# Fitting an antibody to an HMA domain

An aspartate sits at the start of a helix in our target, an HMA domain-containing protein from Bacteria candidate phyla. Its negative charge marks one end of a site that runs along the helix and onto a neighbouring strand.

Target sequence: MKIQWTIDKMKCDGCVETIAQALLLVDGLSDVTVDLNSKSVAFTADHQAAVDAARQALQAAGFPARG

Starting antibody Fv: VH: QVQLQQSGPEVVKPGASVKMSCKASGYDFTDYYMHWVRQKPGQGLDWIGYINPYDGETDYDEKFKGKATLTSDTSTSTAYMELSSLRSEDTAVYYCARGLSPIRPFSYFPYWGQGTLVTVSS VL: DIVMTQSPDSLAVSLGERVTMNCKSSQSLLDSRYNGNKLAWYQQKPGQSPKLLIYWGFIRYSGVPDRFSGSGSGTDFTLTISSVQAEDVAVYYCQQIYSGITFGGGTKLEIK

Predicted starting complex, target first:
Amino acid sequence: MKIQWTIDKMKCDGCVETIAQALLLVDGLSDVTVDLNSKSVAFTADHQAAVDAARQALQAAGFPARG
Amino acid sequence: QVQLQQSGPEVVKPGASVKMSCKASGYDFTDYYMHWVRQKPGQGLDWIGYINPYDGETDYDEKFKGKATLTSDTSTSTAYMELSSLRSEDTAVYYCARGLSPIRPFSYFPYWGQGTLVTVSS
Amino acid sequence: DIVMTQSPDSLAVSLGERVTMNCKSSQSLLDSRYNGNKLAWYQQKPGQSPKLLIYWGFIRYSGVPDRFSGSGSGTDFTLTISSVQAEDVAVYYCQQIYSGITFGGGTKLEIK
């Protein structure tokens, strides 16, 4: 499953690292991109539970996703 | 936009010292460690050390202790590296690089200066 | 110090081919706190400064084309280019940040 979300609060390089660290804790993600210029994250998820976990991890880190 | 602008090339004789600069713009200079990396002609990358512009904390790879001295000037957002007792094997391009993570000394380098070529020639 | 060993030293491929190159560390780069490997990949085109491609072993940096991917864990890491383009002619370096900073010796990519 290919996912692309907008992260409106992604405004600096420190945000990029925090977002990356949050996604590292989620099993089942691959092909991950964190793009500061477009304020987006993209990834391939093995199953819907990984998508849900990624959204929750980003929210808990203070970077809620839209999409 | 983050930019790291390095000083121009240097040609020096063995035994001399050289001091080069790396002027930062587009971010708060004191929030990130500045790193220096050497690349000898046709060779790979060697980490030299870092400076924390906030408090002047430095650390060096063992092989550069006594060779490199890192300083910074927060009023001009400029980091400096001085290389002493230069020999022909010190001929290289020297890069400054800024880490991705604020606060942390060891990091990945999304931003690099253009490099300063130092040529040590008799 | 953590030693980083890259292979092969060089390779030449045709445009559009899939390329893999390897990086081995002398000890595990896994940071168990984040369940991630403290490993990056850089591209250095002729006459240019290095450019960050991949960090945390597999996360693609901003603006990097999706044909570049990182994989592996622990001590064995791979950079893959799914379809090589002419602009990919470069030397590729891996970097560890687990204990200090060490770069691999590089892999040179050429187009036949």

All structures and outcomes here come from computation, not from experiments. Numbering is sequential along each chain and follows no antibody scheme. Binder residues are marked VH or VL, and the rest belong to the target. Each step mutates the incumbent, the best design so far.

## VH glutamate 57 to aspartate, VH leucine 100 to phenylalanine, VL tyrosine 34 to phenylalanine

VH Leu100 rests against Asp13, Val16 and Glu17, VL Tyr34 meets Gln21, and VH Glu57 has no steady partner. Would you expect these mutations to destabilise the complex?

Yes, it is likely much less stable, and no reliable pose emerges. This step alone cannot single out a cause.

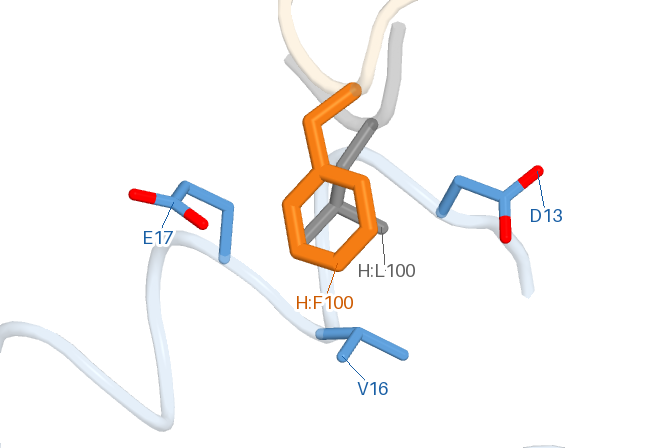
VH leucine 100 to phenylalanine, overlaid on the earlier pose, with the old side chain gray, the new one orange and target Asp13, Val16 and Glu17 blue. In every panel, a dashed line is a polar contact in that particular model; only those that persist from model to model count as bonds in the text.

## VH leucine 100 to phenylalanine

Now only the CDR-H3 leucine against Asp13, Val16 and Glu17 changes. Should this count as a gain-of-binding variant?

No, it is predicted to lose binding. The ring keeps Asp13 and Val16 but misses Glu17, suggesting that branched leucine fits the helix better.

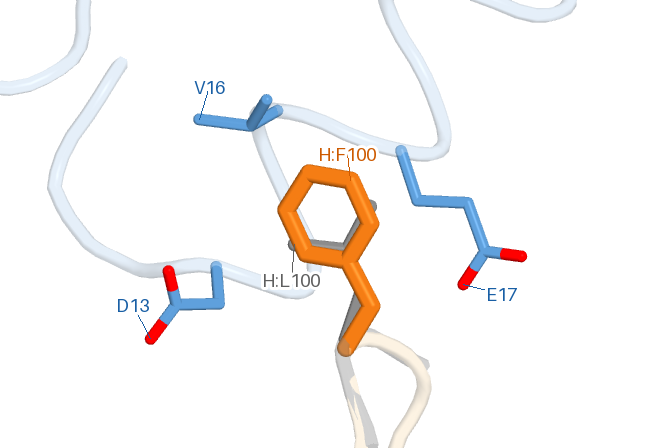
VH leucine 100 to phenylalanine beside target Asp13, Val16 and Glu17.

## VH glutamate 57 to aspartate

VH Glu57, in CDR-H2, makes no lasting target contact. Does the shorter acid give tighter binding than the incumbent's?

No, predicted binding is about as tight, so the incumbent stays. Aspartate finds no partner either.

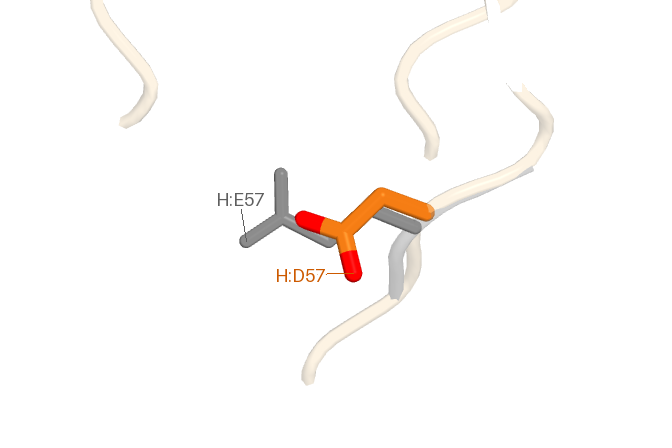
VH glutamate 57 to aspartate, with no target residue close enough to draw.

## VL phenylalanine 58 to tyrosine, arginine 60 to serine, serine 62 to glycine

VL Phe58 touches Leu24 and Val32. VL Arg60 forms a salt bridge with Asp31, hydrogen-bonds to Thr33 and pairs backbones with Val32 and Val34, while VL Ser62 bonds to Asp35. Is this CDR-L2 variant a stronger binder?

No, it is predicted to be far weaker, with no trustworthy pose. Losing polar side chains along the strand may contribute.

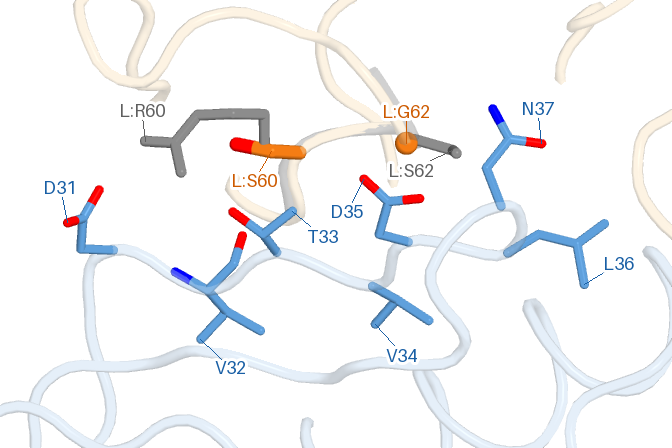
VL arginine 60 to serine and serine 62 to glycine, overlaid on the earlier pose beside target Asp31 through Asn37.

## VL tryptophan 56 to glutamate

VL Trp56, in CDR-L2, hydrogen-bonds to Glu17 and covers Gln21 and Leu24. Would you expect glutamate to destabilise the complex?

Yes, the predicted loss is large, and the pose becomes uncertain. Glutamate probably sacrifices the ring's broad packing while repelling Glu17.

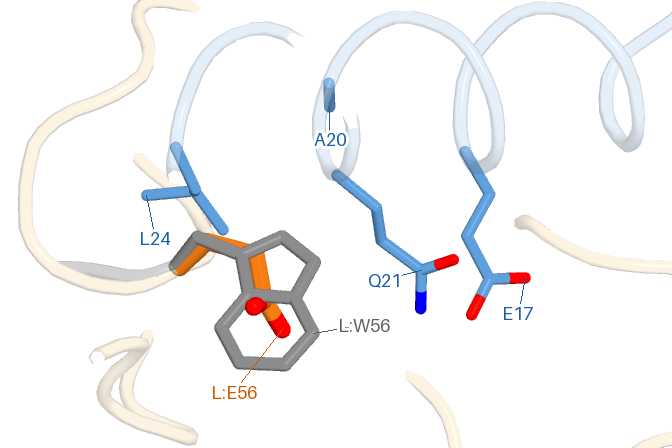
VL tryptophan 56 to glutamate near target Glu17, Ala20, Gln21 and Leu24.

## VL asparagine 35 to serine

VL Asn35, in CDR-L1, only grazes Leu24 and Asp27. Is serine a gain-of-binding mutation?

No, modelled binding falls sharply, leaving no dependable pose. Such faint contacts do not explain the loss.

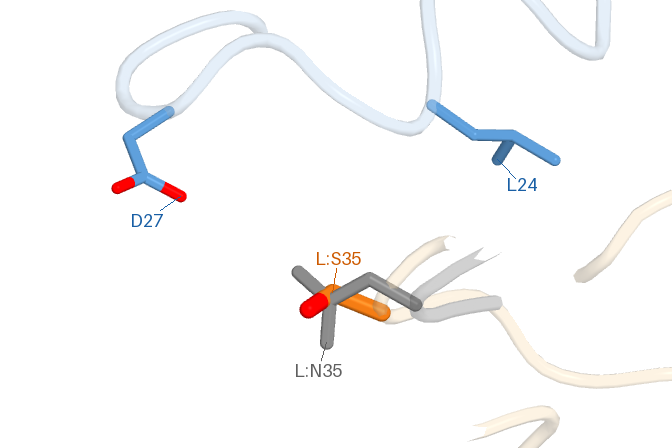
VL asparagine 35 to serine, overlaid on the earlier pose near target Leu24 and Asp27.

## VL tyrosine 55 to phenylalanine

The framework residue VL Tyr55 leans on Ala20. Without its hydroxyl, does the antibody bind more tightly?

Yes, it is predicted to bind far more tightly and becomes the incumbent. VL Phe55 reaches Val16 as well as Ala20, VL Trp56 adds packing against Glu17, and VL Tyr61 gains a hydrogen bond to Asp13. A wholly nonpolar ring probably settles better on this hydrophobic patch.

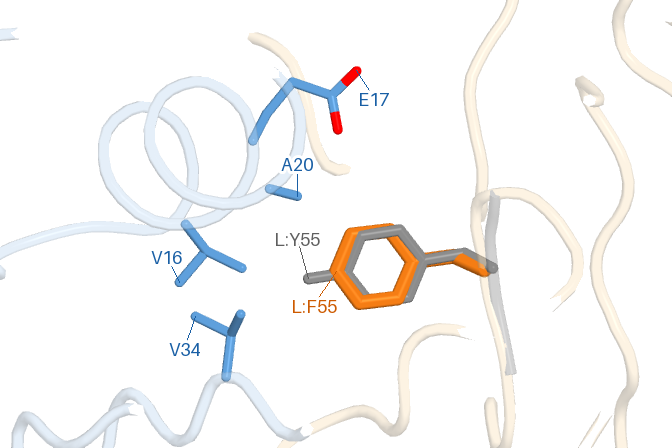
VL tyrosine 55 to phenylalanine among target Val16, Glu17, Ala20 and Val34.

## VH leucine 100 to lysine, VH tyrosine 111 to asparagine, VL phenylalanine 58 to leucine

VH Leu100 lies on the helix, VH Tyr111 hydrogen-bonds to Asp13, and VL Phe58 meets Leu24 and Val32. Is this variant stronger than the incumbent?

No, it is computed to be much weaker and cannot be placed reliably. Putting a charge beside Val16 may be costly, though the mutations' effects cannot be separated.

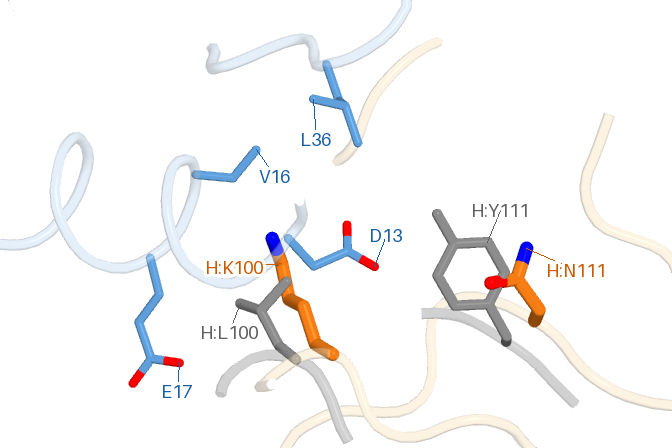
VH leucine 100 to lysine and tyrosine 111 to asparagine near target Asp13, Val16, Glu17 and Leu36.

## VL asparagine 35 to lysine

In this incumbent, VL Asn35 has no consistent target contact. Would you expect lysine to destabilise the complex?

No, stability likely stays about the same, and the mutation is not kept. Lysine brushes Leu25, apparently too lightly to matter.

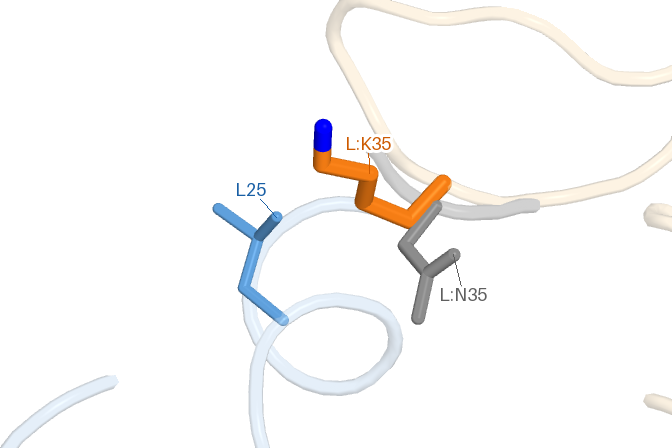
VL asparagine 35 to lysine beside target Leu25.

## VH arginine 98 to lysine

VH Arg98, in CDR-H3, forms a salt bridge with Asp13. Should lysine be considered a gain-of-binding mutation?

Yes, it gains predicted binding and is carried forward. The bridge survives, VH Tyr32 and VH Pro110 close against Asp13 as VH Tyr111 lets go, and VL Tyr61 meets Val16. The smaller charged group may let its neighbours fit more snugly.

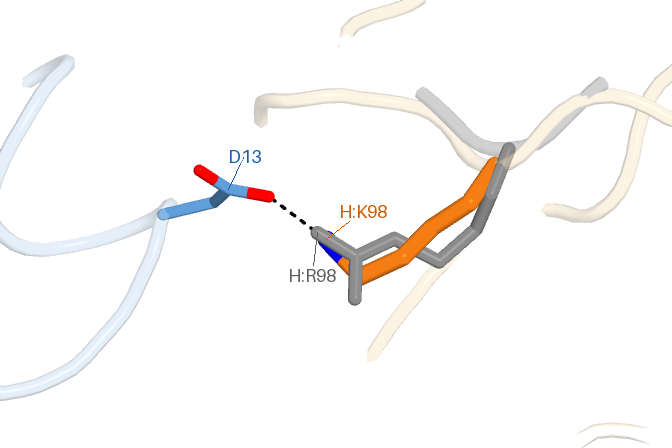
VH arginine 98 to lysine beside target Asp13.

## VH tyrosine 108 to methionine

VH Tyr108, also in CDR-H3, just skims Glu17. Does the methionine variant bind more tightly?

No, less tightly in the prediction. Methionine makes no steady contact, and although VH Ser101 gains a hydrogen bond to Glu17, VL Trp56 loses its hold on that residue. The aromatic ring may help organise its neighbours.

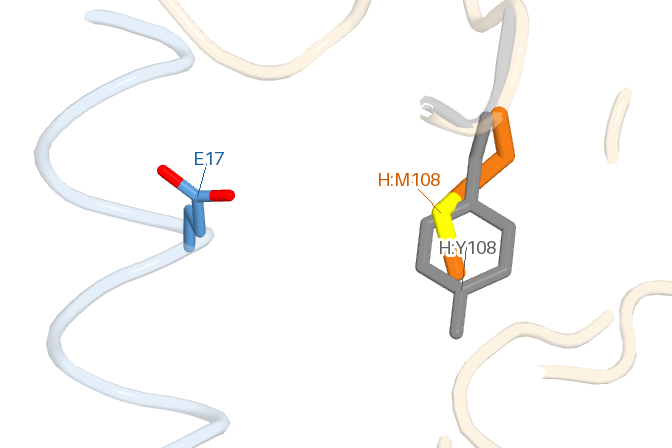
VH tyrosine 108 to methionine near target Glu17.

## VL tyrosine 61 to arginine

VL Tyr61, in CDR-L2, hydrogen-bonds to Asp13 and rests on Val16. Is the arginine variant a stronger binder?

No, it is predicted to be far weaker. Arginine leaves both partners and only grazes Thr33 and Val34. VL Ser62 loses its bonds to Val34 and Asp35, and VH Pro110 leaves Asp13. Positive charge seems a poor substitute for a ring that both packs and positions a hydroxyl.

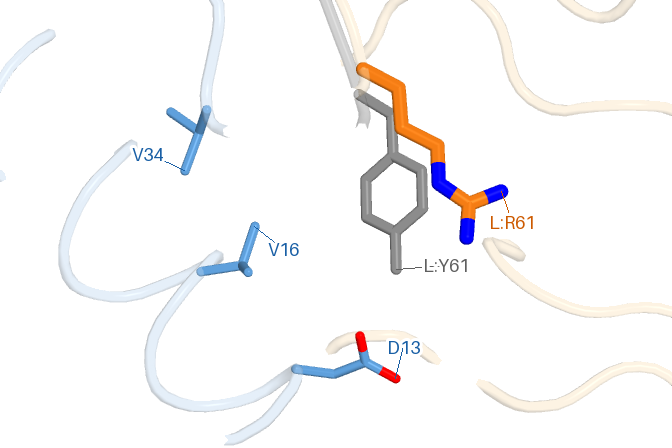
VL tyrosine 61 to arginine with target Asp13, Val16 and Val34.

## VL serine 62 to phenylalanine

VL Ser62 now pairs backbones with Val34 and hydrogen-bonds to Asp35, Asn37 and the Leu36 backbone. Would you expect phenylalanine to destabilise the complex?

Yes, it is likely destabilised severely. The ring lies against Asp35 and Asn37 without those bonds, and VH Pro110, VL Tyr61 and VL Gly63 also lose contacts. This polar corner appears to need a small hydrogen-bonding residue.

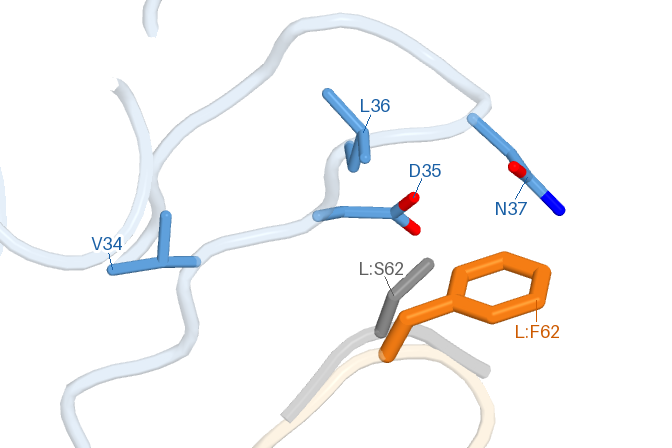
VL serine 62 to phenylalanine beside target Val34, Asp35, Leu36 and Asn37.

## VL serine 62 to proline

The same serine keeps its network from Val34 to Asn37 in the incumbent. Should the more compact proline count as a gain-of-binding mutation?

No, predicted binding drops steeply, and no convincing pose remains. Proline lacks both a hydroxyl and a backbone NH, which probably disrupts pairing with the strand.

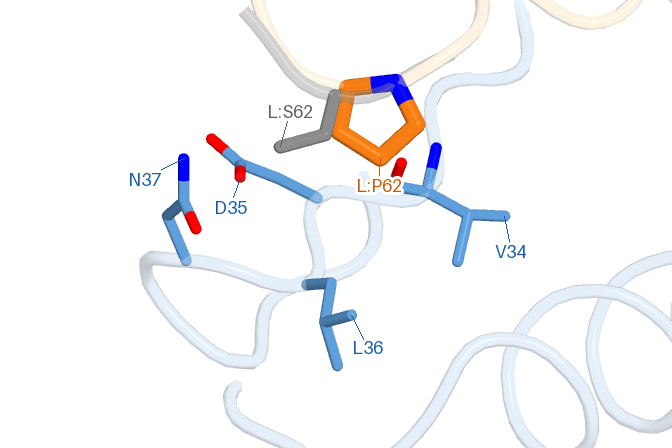
VL serine 62 to proline beside target Val34, Asp35, Leu36 and Asn37.

## VH isoleucine 103 to threonine, VL asparagine 35 to lysine, VL phenylalanine 58 to arginine

VH Ile103 has no steady partner, VL Asn35 brushes Leu24, and VL Phe58 sits against Leu24 and Val32. Does this variant bind more tightly?

Yes, it is modelled as tighter and becomes the incumbent. VL Arg58 hydrogen-bonds to the Leu29 backbone, VL Lys35 rests on Leu25, and VH Thr103 remains unengaged. The new bond may help, but no mutation can take sole credit, and the lysine alone is neutral in an earlier step.

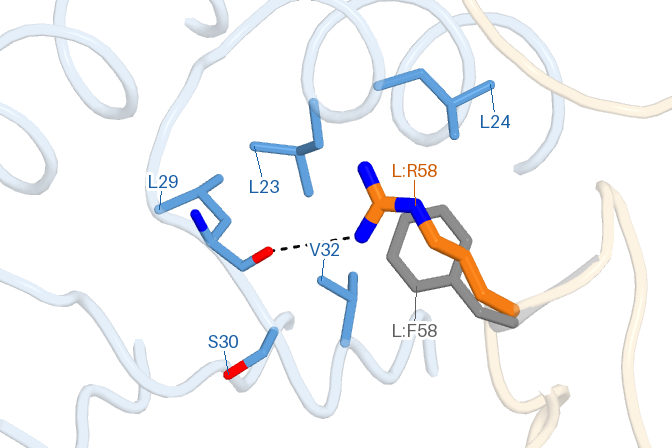
VL phenylalanine 58 to arginine among target Leu23, Leu24, Leu29, Ser30 and Val32.

## VH lysine 98 to arginine, VL glycine 36 to alanine, VL phenylalanine 55 to glutamine

VH Lys98 pairs with Asp13, VL Gly36 skims Leu24, and VL Phe55 covers Val16 and Ala20. Is this variant a stronger binder?

No, it is expected to be far weaker. VH Arg98 keeps the salt bridge and VL Ala36 meets Leu24, but VL Gln55 hardly reaches its patch. Glu17 gains VH Ser101 and VH Arg104 as partners while losing its bond to VL Trp56, and VH Leu100 leaves Val16. Lost hydrophobic packing and the return to arginine may both contribute.

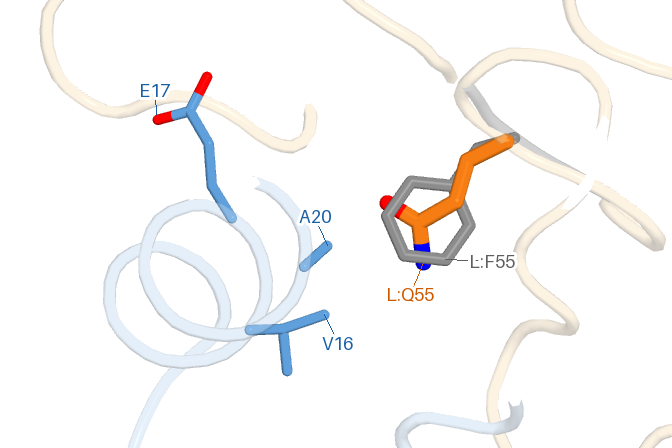
VL phenylalanine 55 to glutamine near target Val16, Glu17 and Ala20.

## VH tyrosine 108 to phenylalanine

VH Tyr108 still makes only glancing contact with Glu17. Would you expect removing its hydroxyl to destabilise the complex?

No, stability is likely about the same, and the incumbent stays. Like methionine, phenylalanine has no steady target contact, so its better showing suggests that the ring plays a supporting role.

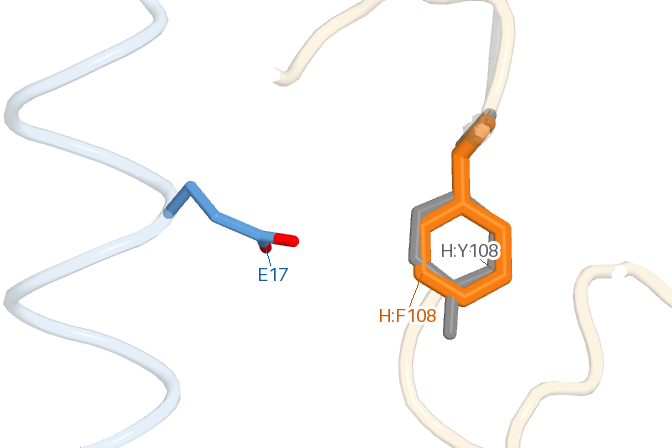
VH tyrosine 108 to phenylalanine near target Glu17.

## What this target wants

The best design overall is: VH: QVQLQQSGPEVVKPGASVKMSCKASGYDFTDYYMHWVRQKPGQGLDWIGYINPYDGETDYDEKFKGKATLTSDTSTSTAYMELSSLRSEDTAVYYCAKGLSPTRPFSYFPYWGQGTLVTVSS VL: DIVMTQSPDSLAVSLGERVTMNCKSSQSLLDSRYKGNKLAWYQQKPGQSPKLLIFWGRIRYSGVPDRFSGSGSGTDFTLTISSVQAEDVAVYYCQQIYSGITFGGGTKLEIK

It carries VH arginine 98 to lysine and isoleucine 103 to threonine, plus VL asparagine 35 to lysine, tyrosine 55 to phenylalanine and phenylalanine 58 to arginine. Its predicted binding is far better than the starting design's, with a confidently modelled interface.

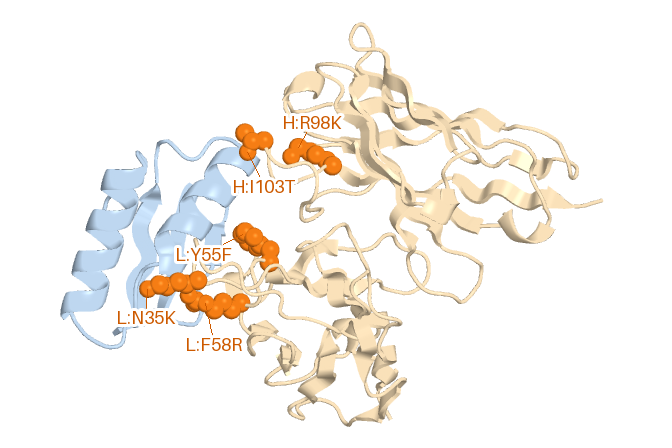
The final complex, with the target pale blue, the binder pale orange and side chains that differ from the start as orange spheres.

Around Asp13, the predictions favor a lysine at VH 98 for the salt bridge and a tyrosine at VL 61 for a hydrogen bond. Along the helix they favor hydrophobic packing from VH Leu100, from VL Phe55 over Val16 and Ala20, and from VL Trp56, which also bonds to Glu17.

On the strand, they favor keeping VL Ile59 against Val32, along with the backbone pairing and polar side chains of VL Arg60 and VL Ser62. VL Arg58 is favored as part of a combination, and an aromatic ring suits VH 108.

The predictions argue against an acid at VL 56, arginine at VL 61, phenylalanine or proline at VL 62, and phenylalanine at VH 100. They also disfavor serine at VL 35 and methionine at VH 108, so even a residue that scarcely meets the target is not always free to change.